# Minibinder designs against SecB

The target is the bacterial preprotein translocase subunit SecB.

Target sequence: MKKRESKIINNEYKLEALSLINCTFKMKPLHSPESSISVDIKPSIKNTIDRTHEVEIVTNIRGTELDENMEEGSSSRRKKPWLEFSATYFLVITETKKTKEKDNMVIEASIKAVWPFIREFSQNMFFRAGIPAIIVPMNLLEIEK

Starting binder sequence: LHYKPEVEFYQPGAKLLSLEVYDIKVGENSVSFKLKYEYEKGGQKTKVDQTTIIKRIFDKKDLPWIRIEILFKYEYLPNN

Predicted structure:
């Protein structure tokens, strides 16, 4: 077993496998220095054998900007999509303790395991969109207390 | 509660010259901070000031489901 592929997410979980199994991607030029990005992460446990879980994580990343070509007299703001990206990840994760954890703990560990991959892909897409480098924190999920 | 963003600069062919994280504000389910950084690419220096706001939405009634909303705004600064 390669140590890099089986590196522990934390002391309580071991990541056995992680793969991207599906993605869709659509991007337009970004014209504004201001944007809003929504990242939706929807995990589901698909199978459990003993203390090993197969987890599917569906991610959706949407980028919007304000439409600066709004007609005069309009009071409504229009959000203009520039990025739509969906990715489905498949993970195999094993509890290292002998007592099974609740599903929400497995889910949380799975999200933490996939976050660096979501971040890396997003940064690559921002670069390819021709916008300046956006520095997104590695510890984005750690502010959740 | 102390929060310090752990940030990485990613732009192929560019060298980061300086980076400052400042004006960090931590809310109940949000954080905002500013970045001032300078990089060099192809002999050209670029300075950027970036405001970043991150909000987290977590539905406690169902299975863990996370929505993260990131608002950013950047401005190119003069080279002097």
């Amino acid at each position: 077993m390669k140590k890099r592929e089986s590196k522990i997410i934390n002391n309580e979980y071991k990541l056995e496998a992680l793969s991207l199994i599906n993605c869709t991607f659509k991007m337009k030029p970004l014209h504004s220095p201001e944007s809003s990005i929504s990242v939706d992460i929807k995990p589901s446990i698909k199978n459990t054998i003993d203390r090993t879980h197969e987890v599917e994580i569906v991610t959706n990343i949407r980028g919007t900007e304000l439409d600066e070509n709004m007609e005069e007299g309009s009071s409504s703001r229009r959000k203009k999509p520039w990025l739509e990206f969906s990715a489905t990840y498949f993970l195999v994760i094993t509890e290292t303790k002998k007592t099974k954890e609740k599903d929400n703990m497995v889910i949380e560990a799975s999200i933490k395991a996939v976050w660096p991959f979501i971040r890396e892909f997003s940064q690559n897409m921002f670069f390819r969109a021709g916008i300046p480098a956006i520095i997104v924190p590695m510890n984005l999920l750690e502010i959740e207390k | 509660l102390h929060y310090k963003p752990e940030v990485e600069f990613y732009q192929p062919g560019a060298k980061l010259l300086s980076l400052e994280v400042y004006d960090i504000k931590v809310g109940e389910n949000s954080v905002s901070f500013k970045l001032k950084y300078e990089y060099e690419k192809g002999g050209q220096k670029t300075k950027v000031d970036q405001t970043t706001i991150i909000k987290r939405i977590f539905d406690k009634k169902d299975l863990p489901w996370i929505r993260i909303e990131i608002l950013f705004k950047y401005e190119y600064l003069p080279n002097n």

All structures and binding outcomes here come from computation, and none has been measured.

## 1. Y3A+F72I

In the starting binder, loop residue Y3 hydrogen-bonds to target N139 and rests against I143. F72, on strand 4, pairs its backbone with target S35 and contacts I37 and I134. The design is a poorer predicted binder. A3 holds no lasting contact, and I72 keeps the backbone pairing but turns to target F126. Both smaller side chains probably give up useful packing.

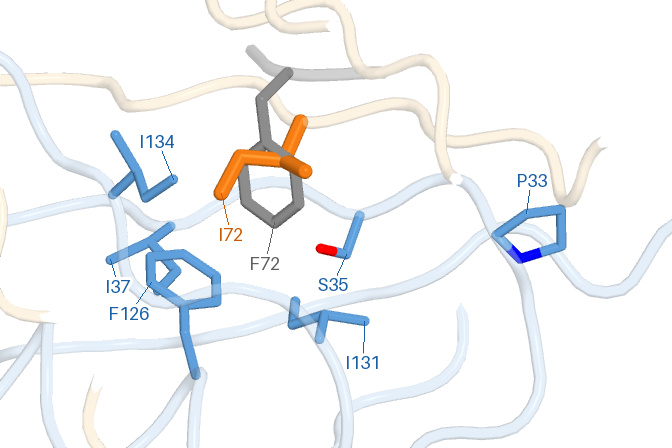
F72I near target S35, I37, F126 and I134, with the old side chain gray, the new one orange and target residues blue. Only one of the repeated predictions is pictured each time, with dashes for its possible hydrogen bonds; only those that persist from model to model count as bonds in the text.

## 2. E8K+K73E

Binder loop residue E8 forms a salt bridge with target R119, while K73 on strand 4 lies against target E34. Predicted binding is weaker with these charges reversed. K8 loses the bridge, and E73 puts a negative charge beside E34. The original charges likely suit the target better, though the two effects cannot be separated.

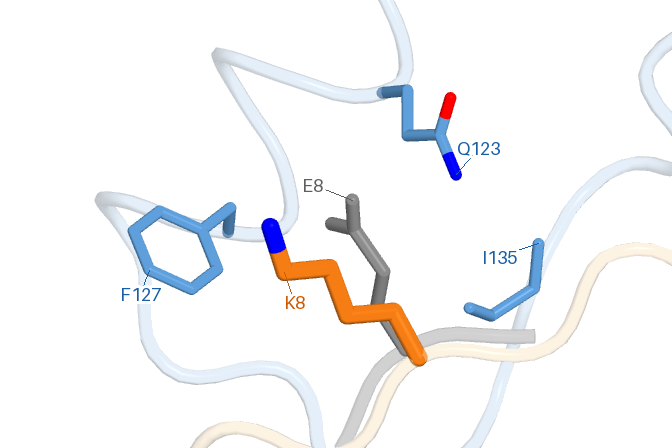
E8K near target Q123, F127 and I135, with the old binder overlaid on the new pose.

## 3. L1F+Y3F

At the binder's N-terminus, L1 grazes target K145, and Y3 hydrogen-bonds to N139. The design ranks about level with the parent sequence, which is retained. F1 makes only glancing contact, and F3, lacking the hydroxyl, settles against target L140. New contacts at target A133 and I135 may offset lost backbone bonds to M138 and N139.

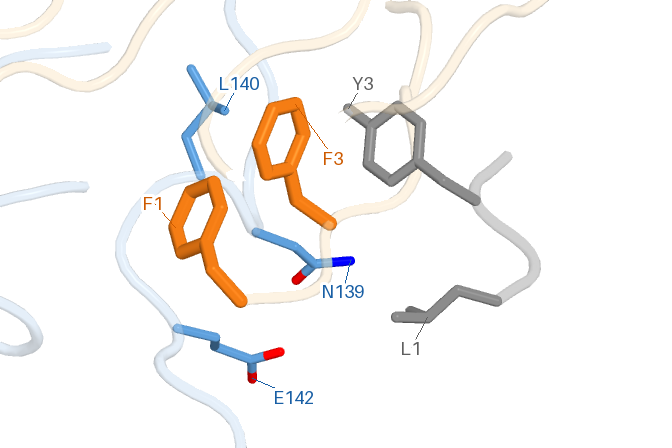
L1F and Y3F near target N139, L140 and E142, with the old binder overlaid on the new pose.

## 4. F9M+P12N

In the binder's N-terminal loop, F9 covers target A133 and I135, and P12 touches F127. The pair underperforms in silico. The pose shifts, both new residues lie against target F127, and binder Y3 loses its hold on N139 and I143. The aromatic ring or the rigid proline may have helped position the loop.

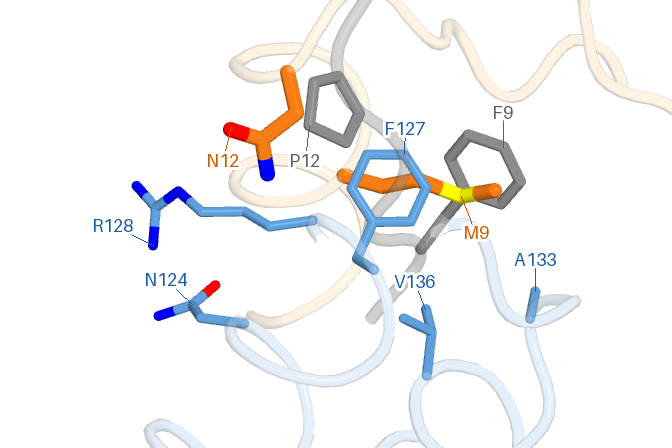
F9M and P12N near target F127 and A133, with the old binder overlaid on the new pose.

## 5. E6L+L35I

Binder loop residue E6 makes backbone hydrogen bonds to target M138 and N139, and L35 on strand 2 sits against target I135. This design ranks far lower. No reliable pose emerges, so contacts cannot explain the drop.

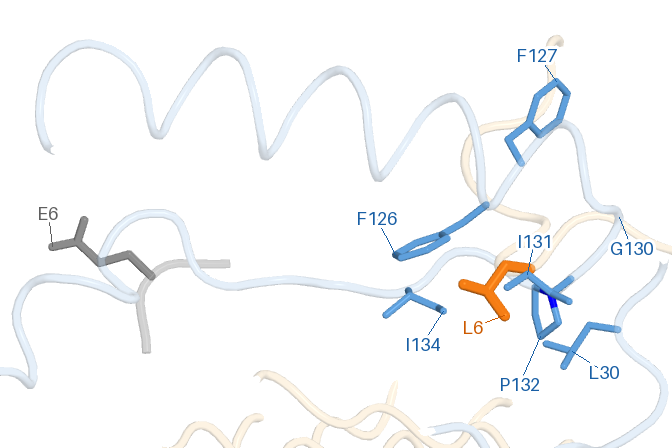
E6L overlaid on the earlier pose, with target residues including F126, F127 and I131.

## 6. P5E+Y10R

In the binder's loop, P5 rests on target P137, and Y10 hydrogen-bonds to N124 in a target helix. The result is a poorer predicted binder. E5 has no stable partner, R10 only brushes the helix, and binder Y3 loses its contacts with N139 and I143. Charged replacements seem to anchor this loop less well.

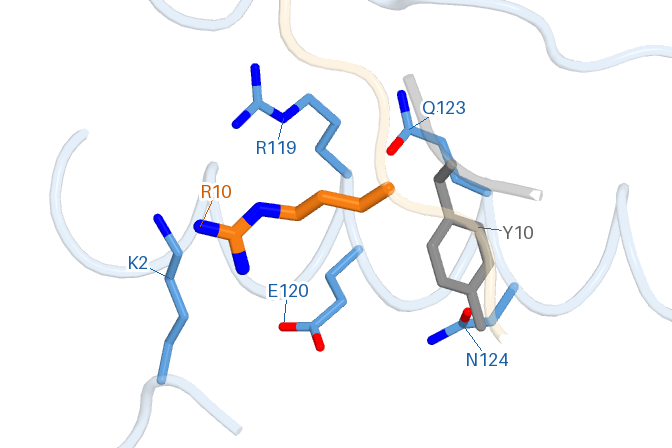
Y10R near target E120, Q123 and N124.

## 7. V7D+P64Q

Binder V7 contacts target I135 and P137, and P64, in the loop before strand 4, touches target I107. Predicted binding is essentially unchanged, and neither mutation is kept. D7 and Q64 engage little, but binder Y3 and E8 now reach target P137, and F9 reaches I134. This rearrangement may compensate.

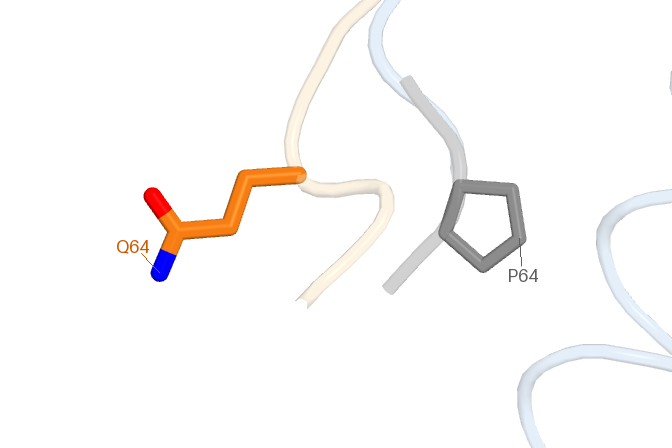
P64Q with the old binder overlaid on the new pose and no target residue near enough to draw.

## 8. Y37M+E69P

On binder strand 2, Y37 hydrogen-bonds to the backbone of target A133 and lies against I135. E69 on strand 4 only skims target I37. The design underperforms badly in silico, and its placement is too uncertain to read contacts from. Proline lacks a backbone NH and could disrupt strand 4, but loss of the ring at 37 may also matter.

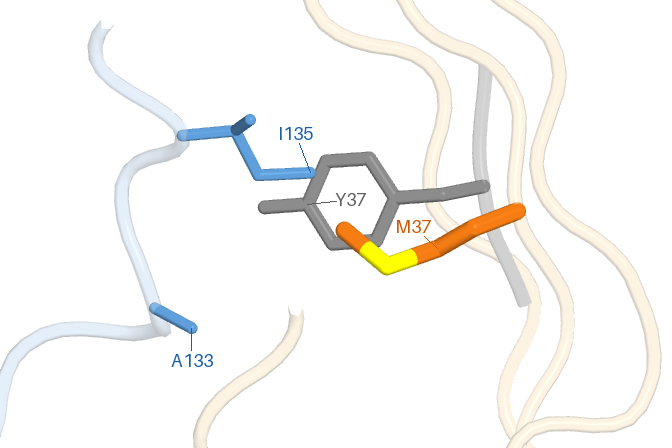
Y37M overlaid on the earlier pose, near target A133 and I135.

## 9. E6Q+Y10F

Binder E6 bonds through its backbone to target M138 and N139, while Y10 hydrogen-bonds to target N124. Together the mutations rank lower. Q6 bonds to N139 but loses the M138 pairing, and F10 moves against Q123 without the N124 bond. Even conservative changes appear to disturb this loop's polar contacts.

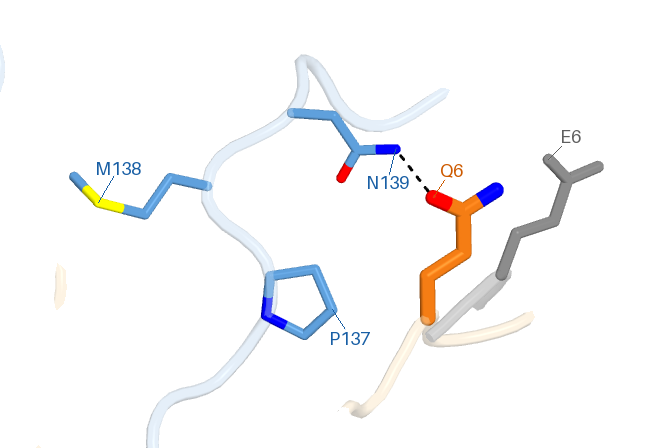
E6Q near target P137, M138 and N139.

## 10. Y3M+L71K

Binder Y3 contacts target N139 and I143, and L71 on strand 4 lightly touches target S35 and S36. Predicted binding is much stronger, and this design becomes the parent sequence. M3 merely grazes target E142, and K71 stays as peripheral as the leucine, so their own contacts do not explain the gain. Elsewhere, binder Y37 and Y39 gain hydrogen bonds to the backbones of target I135 and A133, respectively, which may reflect better seating of strand 2.

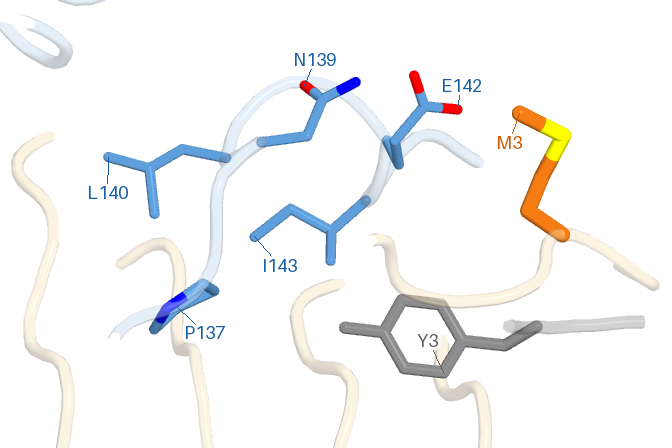
Y3M near target N139, E142 and I143.

## 11. V31I+T52V

In the new parent sequence, V31 on strand 2 has no consistent target contact, and T52 on strand 3 touches target P137. The design is a much poorer predicted binder. Neither new residue holds the target, and binder E6 and E8 lose M138 while F9 loses I135. Small changes in the sheet may have displaced the N-terminal loop.

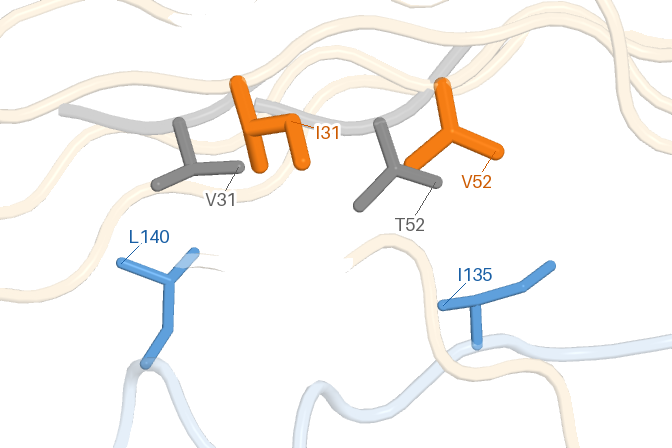
V31I and T52V near target I135 and L140, with the old binder overlaid on the new pose.

## 12. M3F+Y37F

Binder M3 just reaches target E142, while Y37 hydrogen-bonds to the backbones of target A133 and I135. This pair outperforms the parent sequence in silico and is carried forward. F3 nestles against target N139, L140 and L141, and F37 lies on A133 and I135. Binder F33 and Q50 also pick up target P137 and I135, respectively. Added packing on this largely nonpolar stretch plausibly outweighs the lost hydroxyl, though neither mutation can be credited alone.

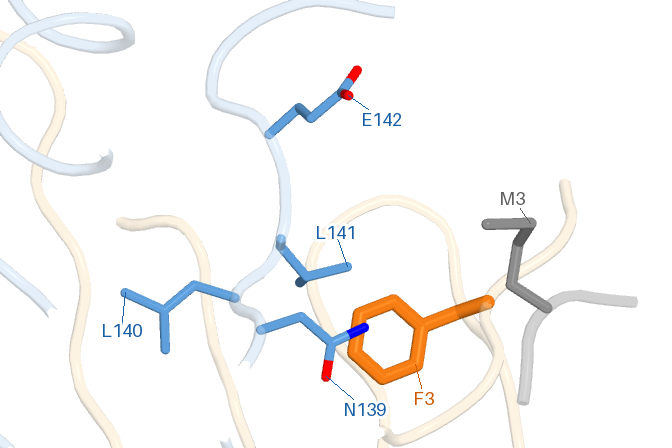
M3F near target N139, L140, L141 and E142.

## 13. F37W+I68Y

Binder F37 covers target A133 and I135. I68 on strand 4 pairs with the backbone of target V39 and fits among V39, W115 and L140. With the larger residues, predicted binding is far weaker. W37 moves to target P132, Y68 keeps the pairing but loses side-chain contact with V39, and the binder loop's backbone bonds to M138 and N139 are disrupted. One or both rings are probably too bulky.

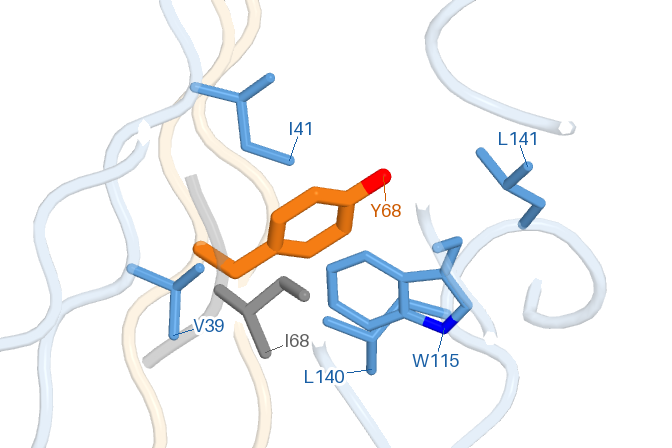
I68Y near target V39, W115 and L140.

## 14. F33Y+L63M

F33 on binder strand 2 rests on target P137, and loop residue L63 contacts target I45, D103 and I107. The design performs about the same in silico, so the parent sequence stands. Y33 loosens from P137, while M63 keeps D103 and I107. Binder I68 gains contact with P137, perhaps making up for the losses.

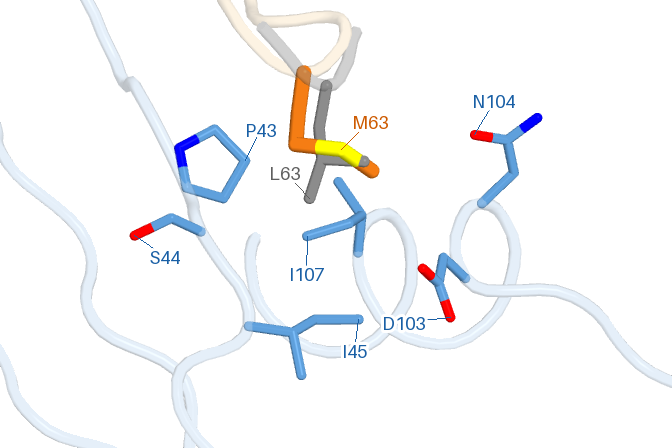
L63M near target I45, D103 and I107.

## 15. E6L+Q50A

Binder E6 ties the loop to target M138 and N139. Q50 on strand 3 contacts target I134 and hydrogen-bonds to the I135 backbone. The design ranks far below the parent sequence. L6 makes only faint contact, A50 has no lasting partner, and binder F3 and K4 lose N139. Every replacement of E6 so far accompanies a drop, suggesting that glutamate helps seat the loop, although each comes with a second mutation.

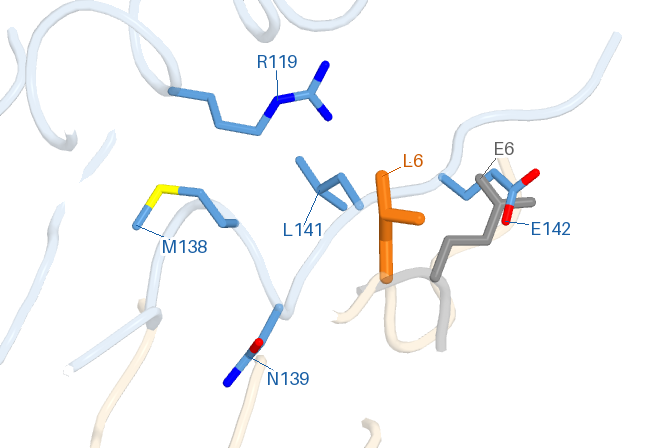
E6L near target R119, M138 and N139.

## 16. F3S+I68N

Binder F3 lies against target N139, L140 and L141, and I68 against V39, W115 and L140. Predicted binding is weaker for this pair. S3 disengages, and N68 keeps only its backbone pairing with V39. Small polar side chains likely leave these hydrophobic surfaces poorly covered.

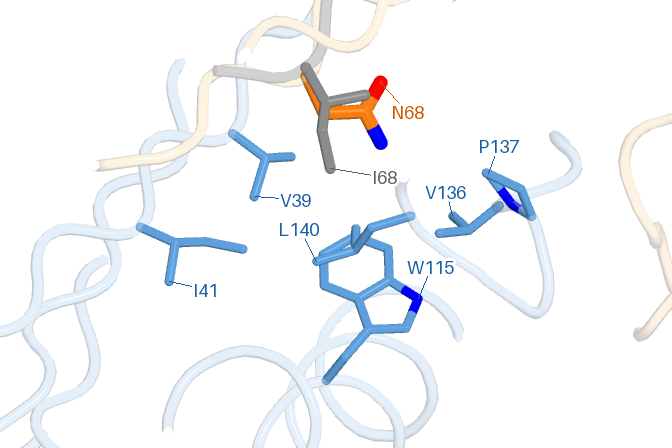
I68N near target V39, W115 and L140.

## 17. R56N+F72Y

R56 on binder strand 3 touches target L141 and hydrogen-bonds to the E142 backbone. F72 sits among target L30, S35, I37, W82 and I134. The design underperforms the parent sequence in silico. N56 preserves the arginine's contacts, but Y72 loses L30 and W82, and binder F3 loses L140. The added hydroxyl may fit poorly in this mostly nonpolar pocket.

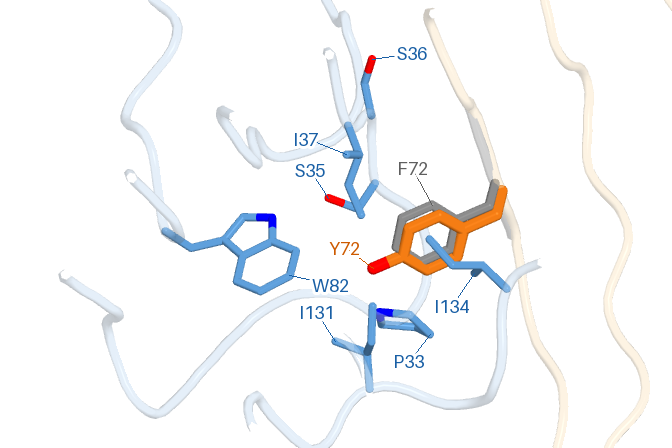
F72Y near target S35, I37, W82 and I134.

## What the predictions favor against SecB

Design 12 is the best overall. It differs from the start by Y3F+Y37F+L71K and is a far better predicted binder, with a confidently modelled interface.

Final binder sequence: LHFKPEVEFYQPGAKLLSLEVYDIKVGENSVSFKLKFEYEKGGQKTKVDQTTIIKRIFDKKDLPWIRIEIKFKYEYLPNN

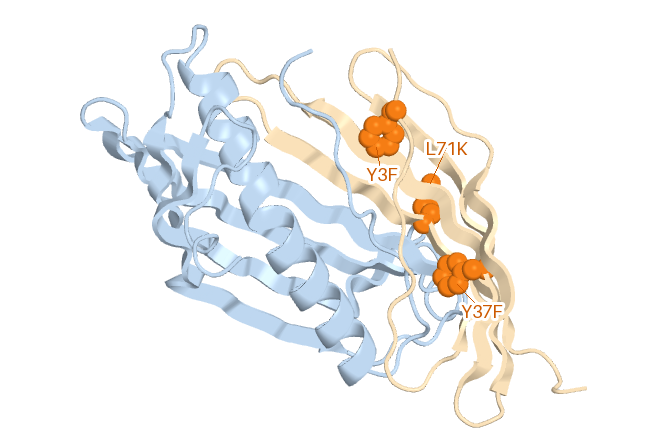
The final complex, with the target pale blue, the binder pale orange and side chains that differ from the start as orange spheres.

Because mutations come in pairs, preferences at single positions are inferences. The predictions favor an intact strand 4, with binder residues 66, 68, 70, 72 and 74 pairing along the backbone of target I41, V39, I37, S35 and P33. Position 68 suits a medium aliphatic side chain beside target W115, and 72 suits phenylalanine. Binder R67 and K73 complement target D40 and E34.

Along target A133 to L141, the models favor nonpolar cover from binder F3, F9 and F37, supported by T52 and by backbone-directed hydrogen bonds from Y39 and Q50. In the binder's loop, they favor E6 beside target M138 and N139, E8 opposite R119, and Y10 at N124.

Changes to avoid, on these predictions, include reversing the charges at binder positions 8 and 73, replacing E6, putting proline in strand 4, shrinking position 3, and making 37 or 68 bulkier or 68 polar.